Nanobody mutants against a chitin-binding type-3 domain-containing protein

The target is a chitin-binding type-3 domain-containing protein, with this sequence: MIDQIKSQIEQLEEPDFQGLRNWVLFDEVKRREALPAREDAEVELIKDLAAQGEITRPEVATEEAAINGDGIVPPWVDPNGRKSQAYMRGGAVLFEGRIYINRADGLNKKRPSDPDSGWELYNPPKEDAPQPEPEAPTDDQAEDQAPEEAPGAPAWREPQSKTDVYATGAEVSHNGARWRSLVDENRSEPGTDDSWRKLTLPA

The binder is a nanobody, numbered sequentially like the target, and starts as: QLQLVESGGGLVQAGGSLRLSCTASGSTNGMGWFRQGPGKEREFVAVIGTRKGTTYYVDSVKGRFTISRDNAKNTLYLQMNSLKSEDTAVYYCAARRLGELYYFQYWGKGTRVTVSS

In silico complex, binder last:
Amino acid sequence: MIDQIKSQIEQLEEPDFQGLRNWVLFDEVKRREALPAREDAEVELIKDLAAQGEITRPEVATEEAAINGDGIVPPWVDPNGRKSQAYMRGGAVLFEGRIYINRADGLNKKRPSDPDSGWELYNPPKEDAPQPEPEAPTDDQAEDQAPEEAPGAPAWREPQSKTDVYATGAEVSHNGARWRSLVDENRSEPGTDDSWRKLTLPA
Amino acid sequence: QLQLVESGGGLVQAGGSLRLSCTASGSTNGMGWFRQGPGKEREFVAVIGTRKGTTYYVDSVKGRFTISRDNAKNTLYLQMNSLKSEDTAVYYCAARRLGELYYFQYWGKGTRVTVSS
Repeated sequence: MIDQIKSQIEQLEEPDFQGLRNWVLFDEVKRREALPAREDAEVELIKDLAAQGEITRPEVATEEAAINGDGIVPPWVDPNGRKSQAYMRGGAVLFEGRIYINRADGLNKKRPSDPDSGWELYNPPKEDAPQPEPEAPTDDQAEDQAPEEAPGAPAWREPQSKTDVYATGAEVSHNGARWRSLVDENRSEPGTDDSWRKLTLPA
Repeated sequence: QLQLVESGGGLVQAGGSLRLSCTASGSTNGMGWFRQGPGKEREFVAVIGTRKGTTYYVDSVKGRFTISRDNAKNTLYLQMNSLKSEDTAVYYCAARRLGELYYFQYWGKGTRVTVSS
């Protein structure tokens, strides 16, 4: 794209080139430089109105509470285009069974599943969970345990509804291996088709 | 394997009250209620954390429903007051353990609530 634009610019006569140069330097650059300050002003206005009780804000958890606290987060609620209901940077919400954290500056009205939404899917860190040993347990424990899983990834579970499906980038353990979904709305069992990539530890 | 058993559903007139219970067979890191009305998708109702008791509610039930938990009994409650016909649904108990890909991994079979006008 940039090479095509450069080629078109090289063909301009001098008056048109000087007009383009001036527009870039004195109009487009100034417009772009003002965008962050405008977004900041809108955020501060919304904060002030909420603090005065003039509007209500969508509920969010702090990132700290979502990750290190109870891990309890409110659901994402569609702002429906309203700036007063748009999300601010740092809020954590539940969307389609997963925790998302808003990383976008300004007022985020996008759905977490939208392309370039600014919402970051939270993947729980790998923990050094106790390796499942061949237990010599009482029968009660052996029969009630969840399927064995690879460290650091939750076990794959068969989706039970349209909202209980795996998203692109989701990681699961299944049959002693770790898998990453390559598609949204993934209902497949890992290893049965190409919708899951088997992960290997990096060298 | 964590099991969840709901109870307390039934028929109630609009404006009435009902209390749902859900008993978990083991420990959890959080529990919540979902509901599915006739011909609708399952929707979030409320959630409560085990350690700090942090709660969240869907807007349509705020001020009318109260979620609570008895940690000693592994039992979750939903007190539903000022019931409306739109509250008619099958109510599902859900539970989570931290570190899982999905927020709620364990689900009950549901208990039916019918609100008559």

All structures and outcomes here are predictions from a structural model, and none has been verified by measurement.

Problem. The binder's R96 hydrogen-bonds to the backbone of target D70 and G71. What does R96Q do?

Solution. Predicted affinity is lower, and the model no longer places the binder with confidence. Glutamine can donate hydrogen bonds, but probably lacks the reach and charge that suit arginine to this acidic loop. The parent sequence is kept, as it is whenever a mutant ranks lower.

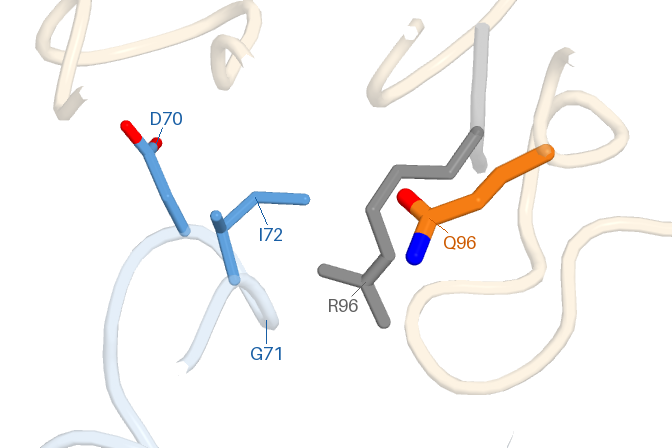
R96Q beside target D70, G71 and I72, with the old side chain gray, the new one orange and target residues blue. Here and below, any dashes link polar atoms that lie close in one sampled model; the text follows the consensus of the predictions, so the two can differ.

Problem. R96N offers the same target backbone a shorter amide. How does it compare with arginine?

Solution. It ranks far lower, with no reliable binding geometry. Asparagine is one carbon shorter than glutamine, so the larger loss fits the idea that reach matters.

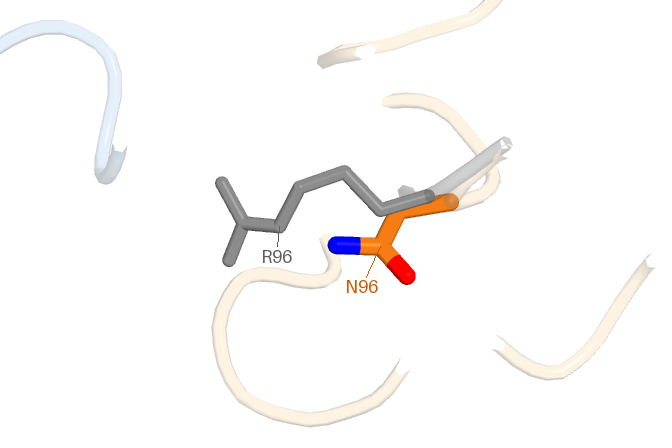
R96N, with the parent laid onto the mutant's pose.

Problem. Binder G49 only grazes target D70 and I72. What happens when G49F puts an aromatic ring there?

Solution. The mutation is predicted to be very damaging, and the binder's position becomes uncertain. A glycine with little contact need not mark an empty pocket, and there may be no room for a ring.

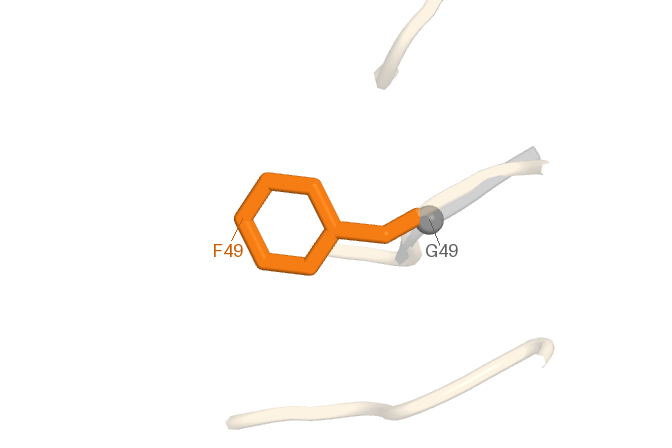
G49F, with the parent superimposed on the mutant.

Problem. Binder Y56 rests against target E59, I72, V73 and P74. How does the aliphatic replacement Y56L fare?

Solution. Predicted affinity is much lower, and no well-defined complex emerges. Leucine is hydrophobic, but probably cannot span this stretch of the target as a broad, flat ring does.

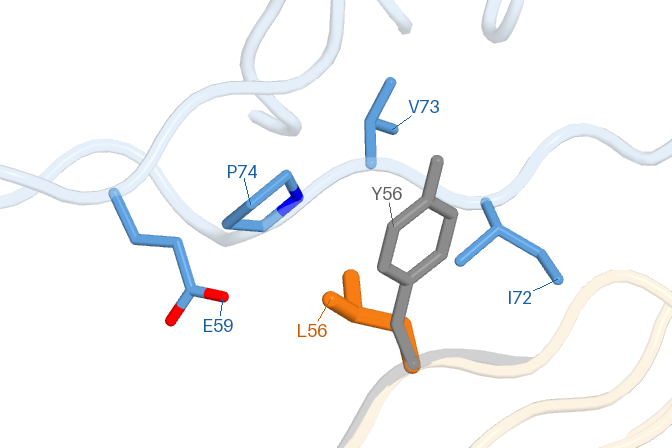
Y56L overlaid on the parent, near target E59, I72, V73 and P74.

Problem. Binder T54 touches target I72, and its backbone hydrogen-bonds to target D70. What follows when T54S removes a methyl group?

Solution. The mutant ranks far below the parent sequence and cannot be docked reliably. The methyl may supply the contact with I72, or help hold the binder's loop in shape.

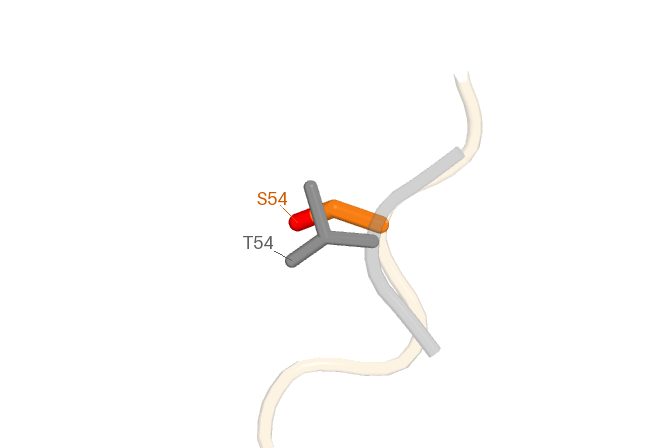
T54S, with the parent aligned to the mutant's pose.

Problem. Binder G99 makes only a glancing contact with target P124. What is the effect of G99A?

Solution. It is predicted to be damaging, leaving the pose in doubt. So faint a contact does not explain the loss, though the loop may need a backbone shape that glycine adopts more easily.

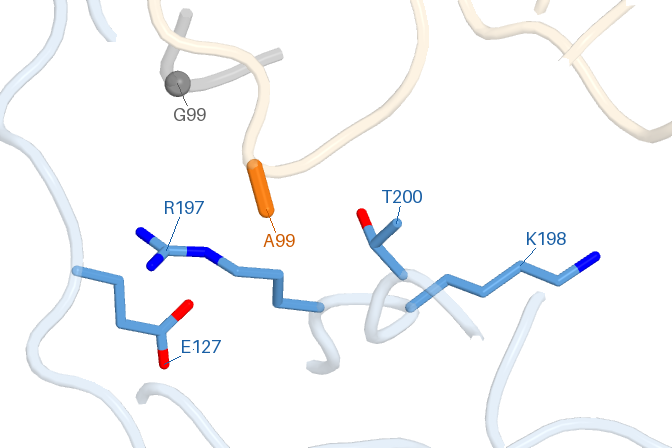
G99A overlaid on the parent, with target E127, R197, K198 and T200.

Problem. G49A adds just a methyl where the binder's glycine brushes target D70 and I72. Where does this mutant rank?

Solution. It ranks far lower, and the model finds no convincing placement. Since even alanine is costly, the position seems to need either glycine's minimal size or its backbone freedom.

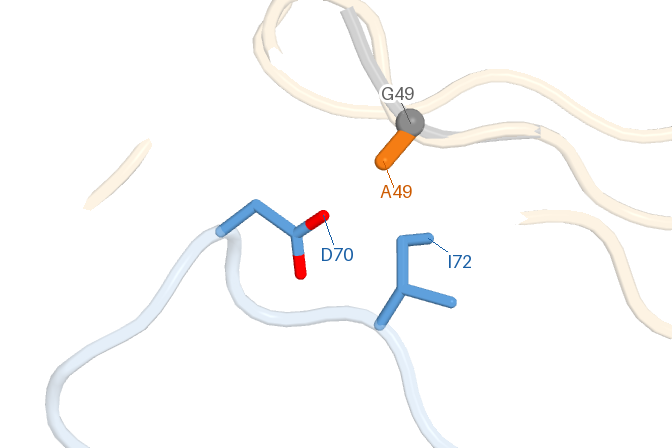
G49A overlaid on the parent, beside target D70 and I72.

Problem. R96E reverses the charge of the binder residue that bonds to the backbone of target D70 and G71. What should we expect?

Solution. Predicted affinity is much lower, with no dependable pose. Glutamate cannot donate arginine's hydrogen bonds and is probably repelled by D70, which would explain why it costs more than the similarly sized glutamine.

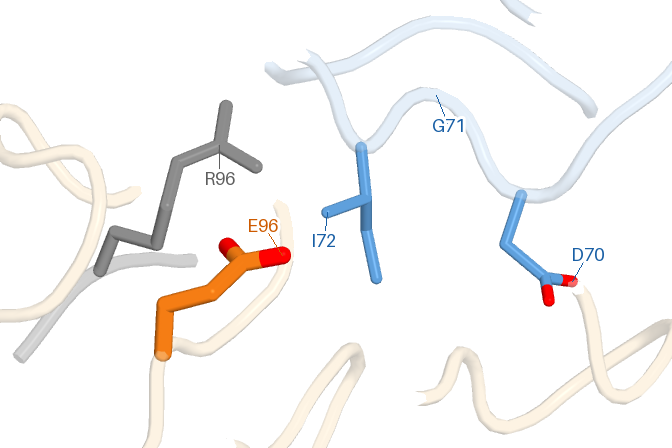
R96E with target D70, G71 and I72.

Problem. Binder G49 lies at the edge of contact with target D70 and the hydrophobic I72. What does a branched hydrophobic group, G49V, do here?

Solution. This mutation is predicted to be severely damaging, and the complex is poorly defined. Phenylalanine, alanine and valine all carry a large penalty, suggesting that the trouble is having a side chain at all.

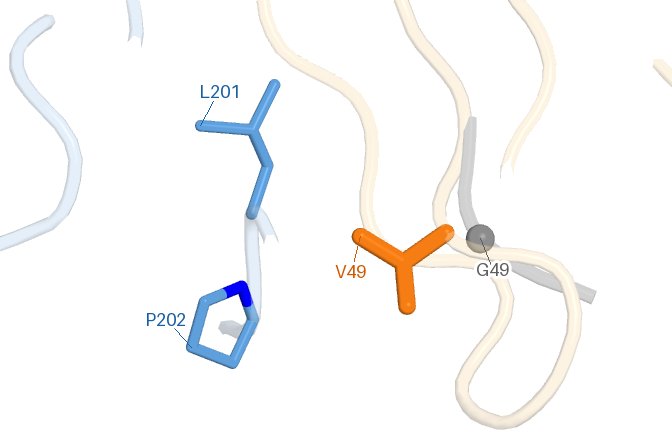
G49V overlaid on the parent, with target L201 and P202.

Problem. Binder T54 lies against target I72 and bonds through its backbone to target D70. How does the larger, greasier T54L compare?

Solution. It ranks far lower, and its contacts cannot be assigned with confidence. Taken with serine, this suggests that the site suits threonine's compact, beta-branched shape.

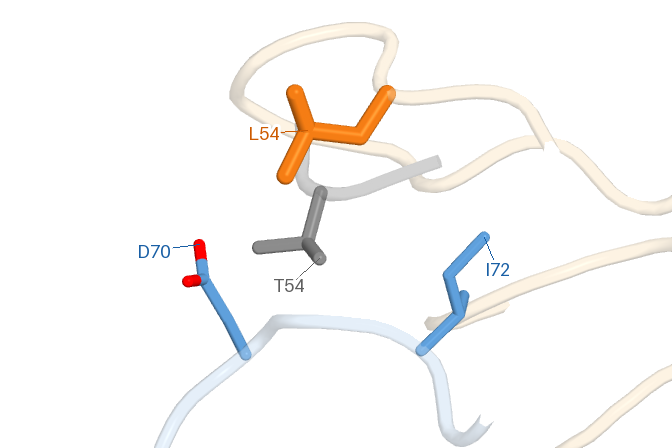
T54L beside target D70 and I72.

Problem. Binder Y103 nestles among target I72, V73, L94 and I99. It hydrogen-bonds to the backbone of target G71 and V73, and its own backbone pairs with that of target G97. What does Y103A do?

Solution. Predicted affinity is lower, and the binding mode becomes unclear. Alanine could in principle keep the backbone pairing, so the likely cost is the missing ring and hydroxyl.

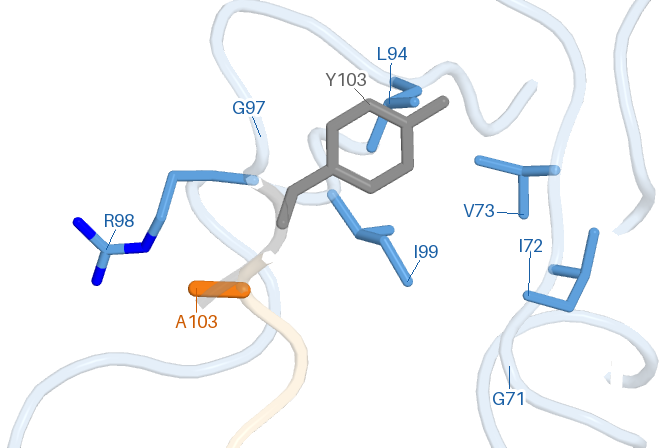
Y103A with target G71, I72, V73, L94, G97, R98 and I99.

Problem. Binder E100 scarcely reaches target P124. E100D keeps the charge and shortens the side chain by one carbon. How does it rank?

Solution. It ranks far higher, and this mutant becomes the parent sequence. D100 still only skims P124, while the binder shifts and its R51 and K52 lose their backbone hydrogen bonds to target D70. These contacts do not explain the gain. One possibility is that aspartate, which often stabilizes turns, helps shape the loop carrying binder L101, Y102 and Y103.

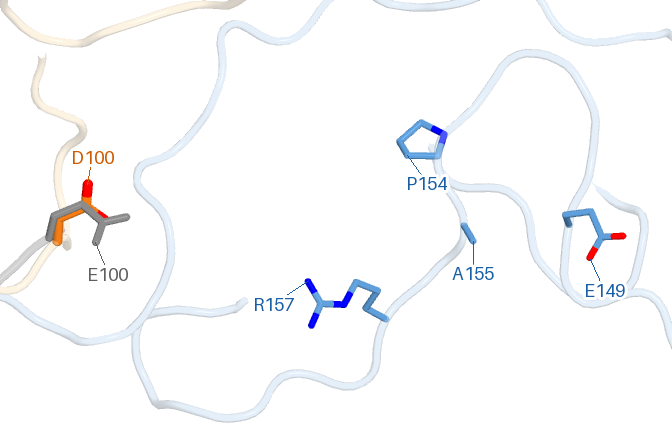
E100D with target E149, P154, A155 and R157.

Problem. In this parent, binder Y103 contacts target V73, L94 and I99, bonds to the backbone of target G71 and V73, and pairs with target G97. What happens when Y103F removes only its hydroxyl?

Solution. Predicted affinity is much lower, and the model settles on no trustworthy arrangement. The ring alone appears insufficient, probably because the hydroxyl fastens it to the target's backbone.

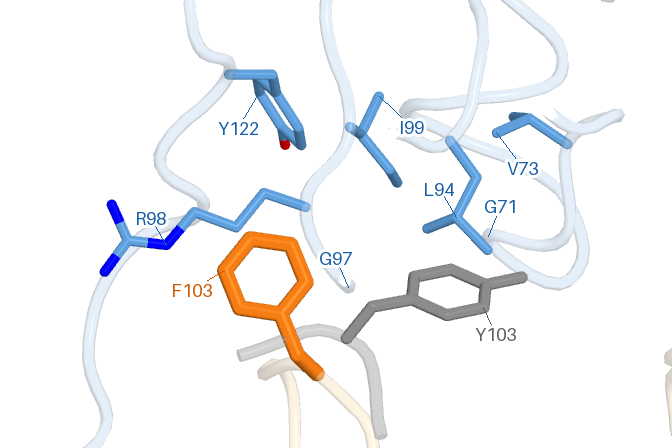
Y103F with target G71, V73, L94, G97, R98, I99 and Y122.

Problem. Y103K puts a flexible, charged hydrogen-bond donor where the binder's tyrosine meets the target's backbone and its V73, L94 and I99. What is the result?

Solution. The mutation is predicted to be highly damaging, with the pose unresolved. Lysine lacks a flat packing surface, and its charge is probably costly to bury among hydrophobic residues.

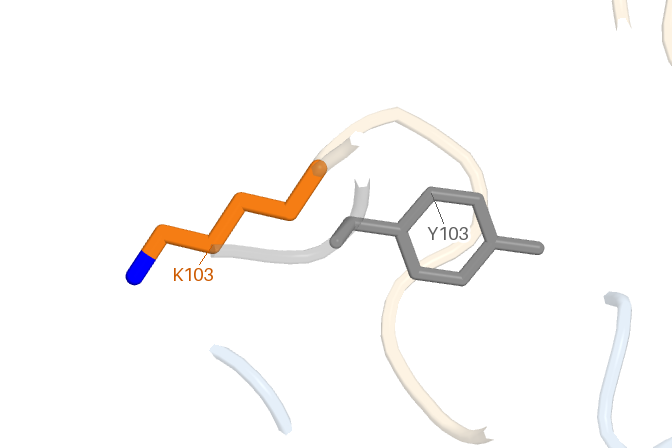
Y103K, with the parent superimposed on the mutant's pose.

Problem. Binder Y102 leans on target R98. How does the smaller side chain of Y102V fare?

Solution. This mutant ranks far lower and yields no clear interface. An aromatic ring can lie along an arginine and interact favorably with its charge, a role that valine is unlikely to fill.

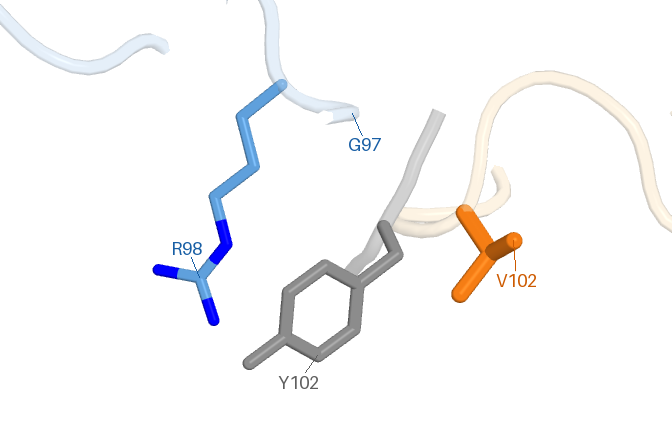
Y102V beside target G97 and R98.

Problem. Binder K52 sits against target D70. What does K52S do by exchanging a long, positive side chain for a short, neutral one?

Solution. It is predicted to be advantageous, so the parent sequence now carries K52S/E100D. S52 hydrogen-bonds to D70 through both its backbone and its side chain. The pose shifts: binder R51 regains its backbone bond to D70, binder N29 meets the same aspartate, and binder L98 touches target G69, while binder Y103 loses its bond to target G71. A small, well-placed hydroxyl seems to suit D70 better than a flexible opposite charge.

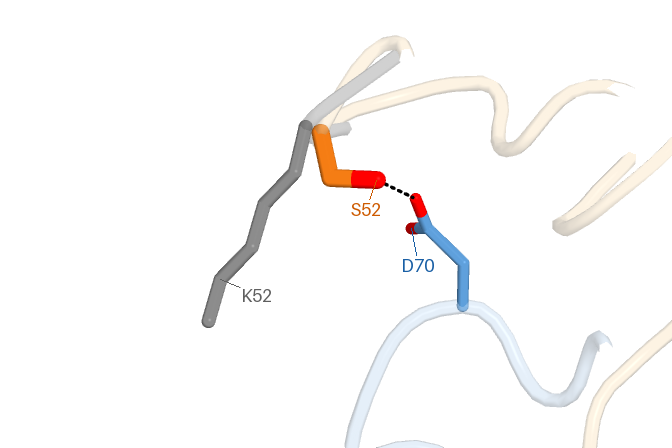
K52S overlaid on the parent, beside target D70.

Problem. Binder Y56 still covers target E59, I72, V73 and P74. What comes of Y56R, which brings a positive charge near that glutamate?

Solution. Predicted affinity is far lower, and the binder has no assured position. Any attraction to E59 apparently fails to compensate. As with leucine, the likely loss is the ring's fit against the nonpolar residues.

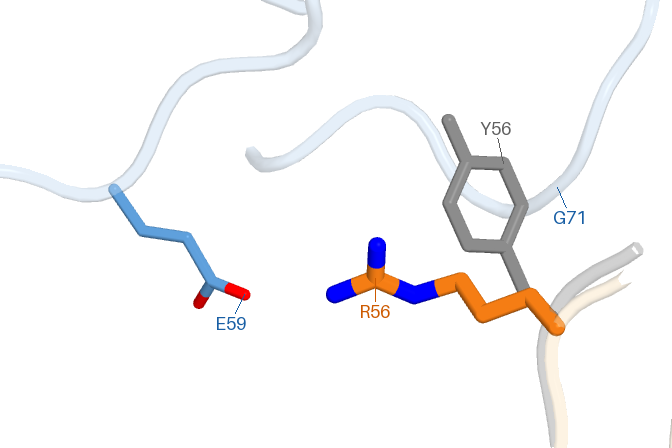
Y56R overlaid on the parent, with target E59 and G71.

Problem. Binder Y103 now contacts target I72, V73, L94 and I99, with hydrogen bonds to the backbone of target V73 and G97. How does the compact, hydrophobic Y103V compare?

Solution. It ranks far below the parent sequence, without a credible docked structure. Valine is probably too short to fill the site and, like alanine, phenylalanine and lysine, cannot offer a ring and a hydroxyl together.

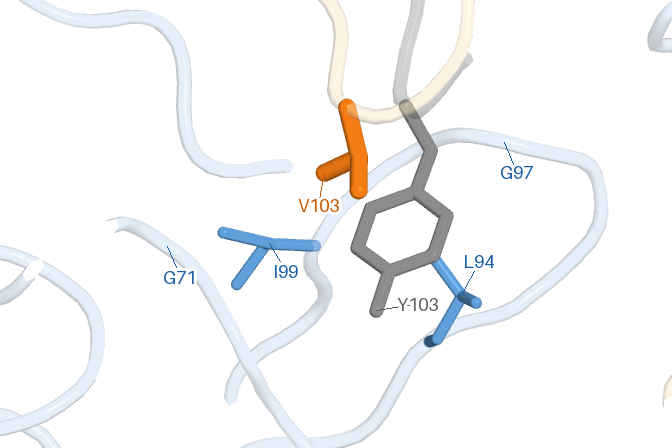
Y103V overlaid on the parent, with target G71, L94, G97 and I99.

The best design of the series is K52S/E100D, which ranks far higher than the start and has a confidently predicted interface: QLQLVESGGGLVQAGGSLRLSCTASGSTNGMGWFRQGPGKEREFVAVIGTRSGTTYYVDSVKGRFTISRDNAKNTLYLQMNSLKSEDTAVYYCAARRLGDLYYFQYWGKGTRVTVSS

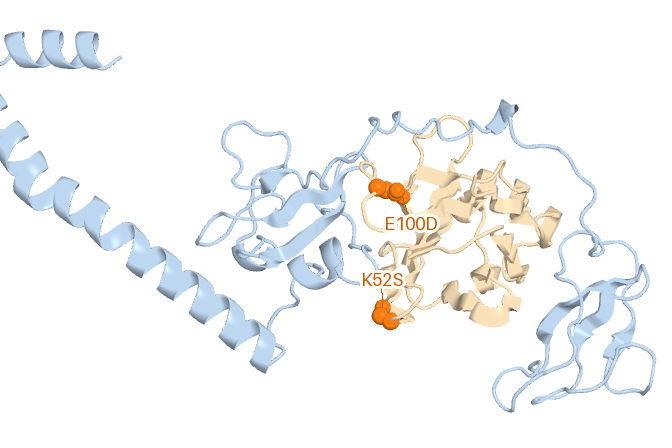
The whole final complex, with the target pale blue, the binder pale orange and the K52S/E100D side chains as orange spheres.

What does this target want from a binder? The predictions favor tyrosines against its nonpolar surface. Binder Y103 combines packing among target I72, V73, L94 and I99 with hydrogen bonds to the target's backbone, and binder Y56 covers target E59 and the stretch from I72 to P74. Binder Y102 lies against target R98 and, in the final complex, P132 to P134. Binder F44, V47 and L101, and a salt bridge from binder K62 to target E59, add further contacts, though no mutant tests them.

Around the target's D70 loop, the predictions favor a long, positive arginine at binder position 96 to reach the backbone of target G71, a serine at 52 to bond with D70, and a threonine at 54 against I72. They also prefer aspartate to glutamate at binder position 100, for reasons the contacts leave open.

The model disfavors adding side chains at binder G49 or G99, shortening R96 or reversing its charge, and trimming or enlarging T54. It also disfavors replacing the three tyrosines, where even the loss of the Y103 hydroxyl leaves predicted affinity much lower.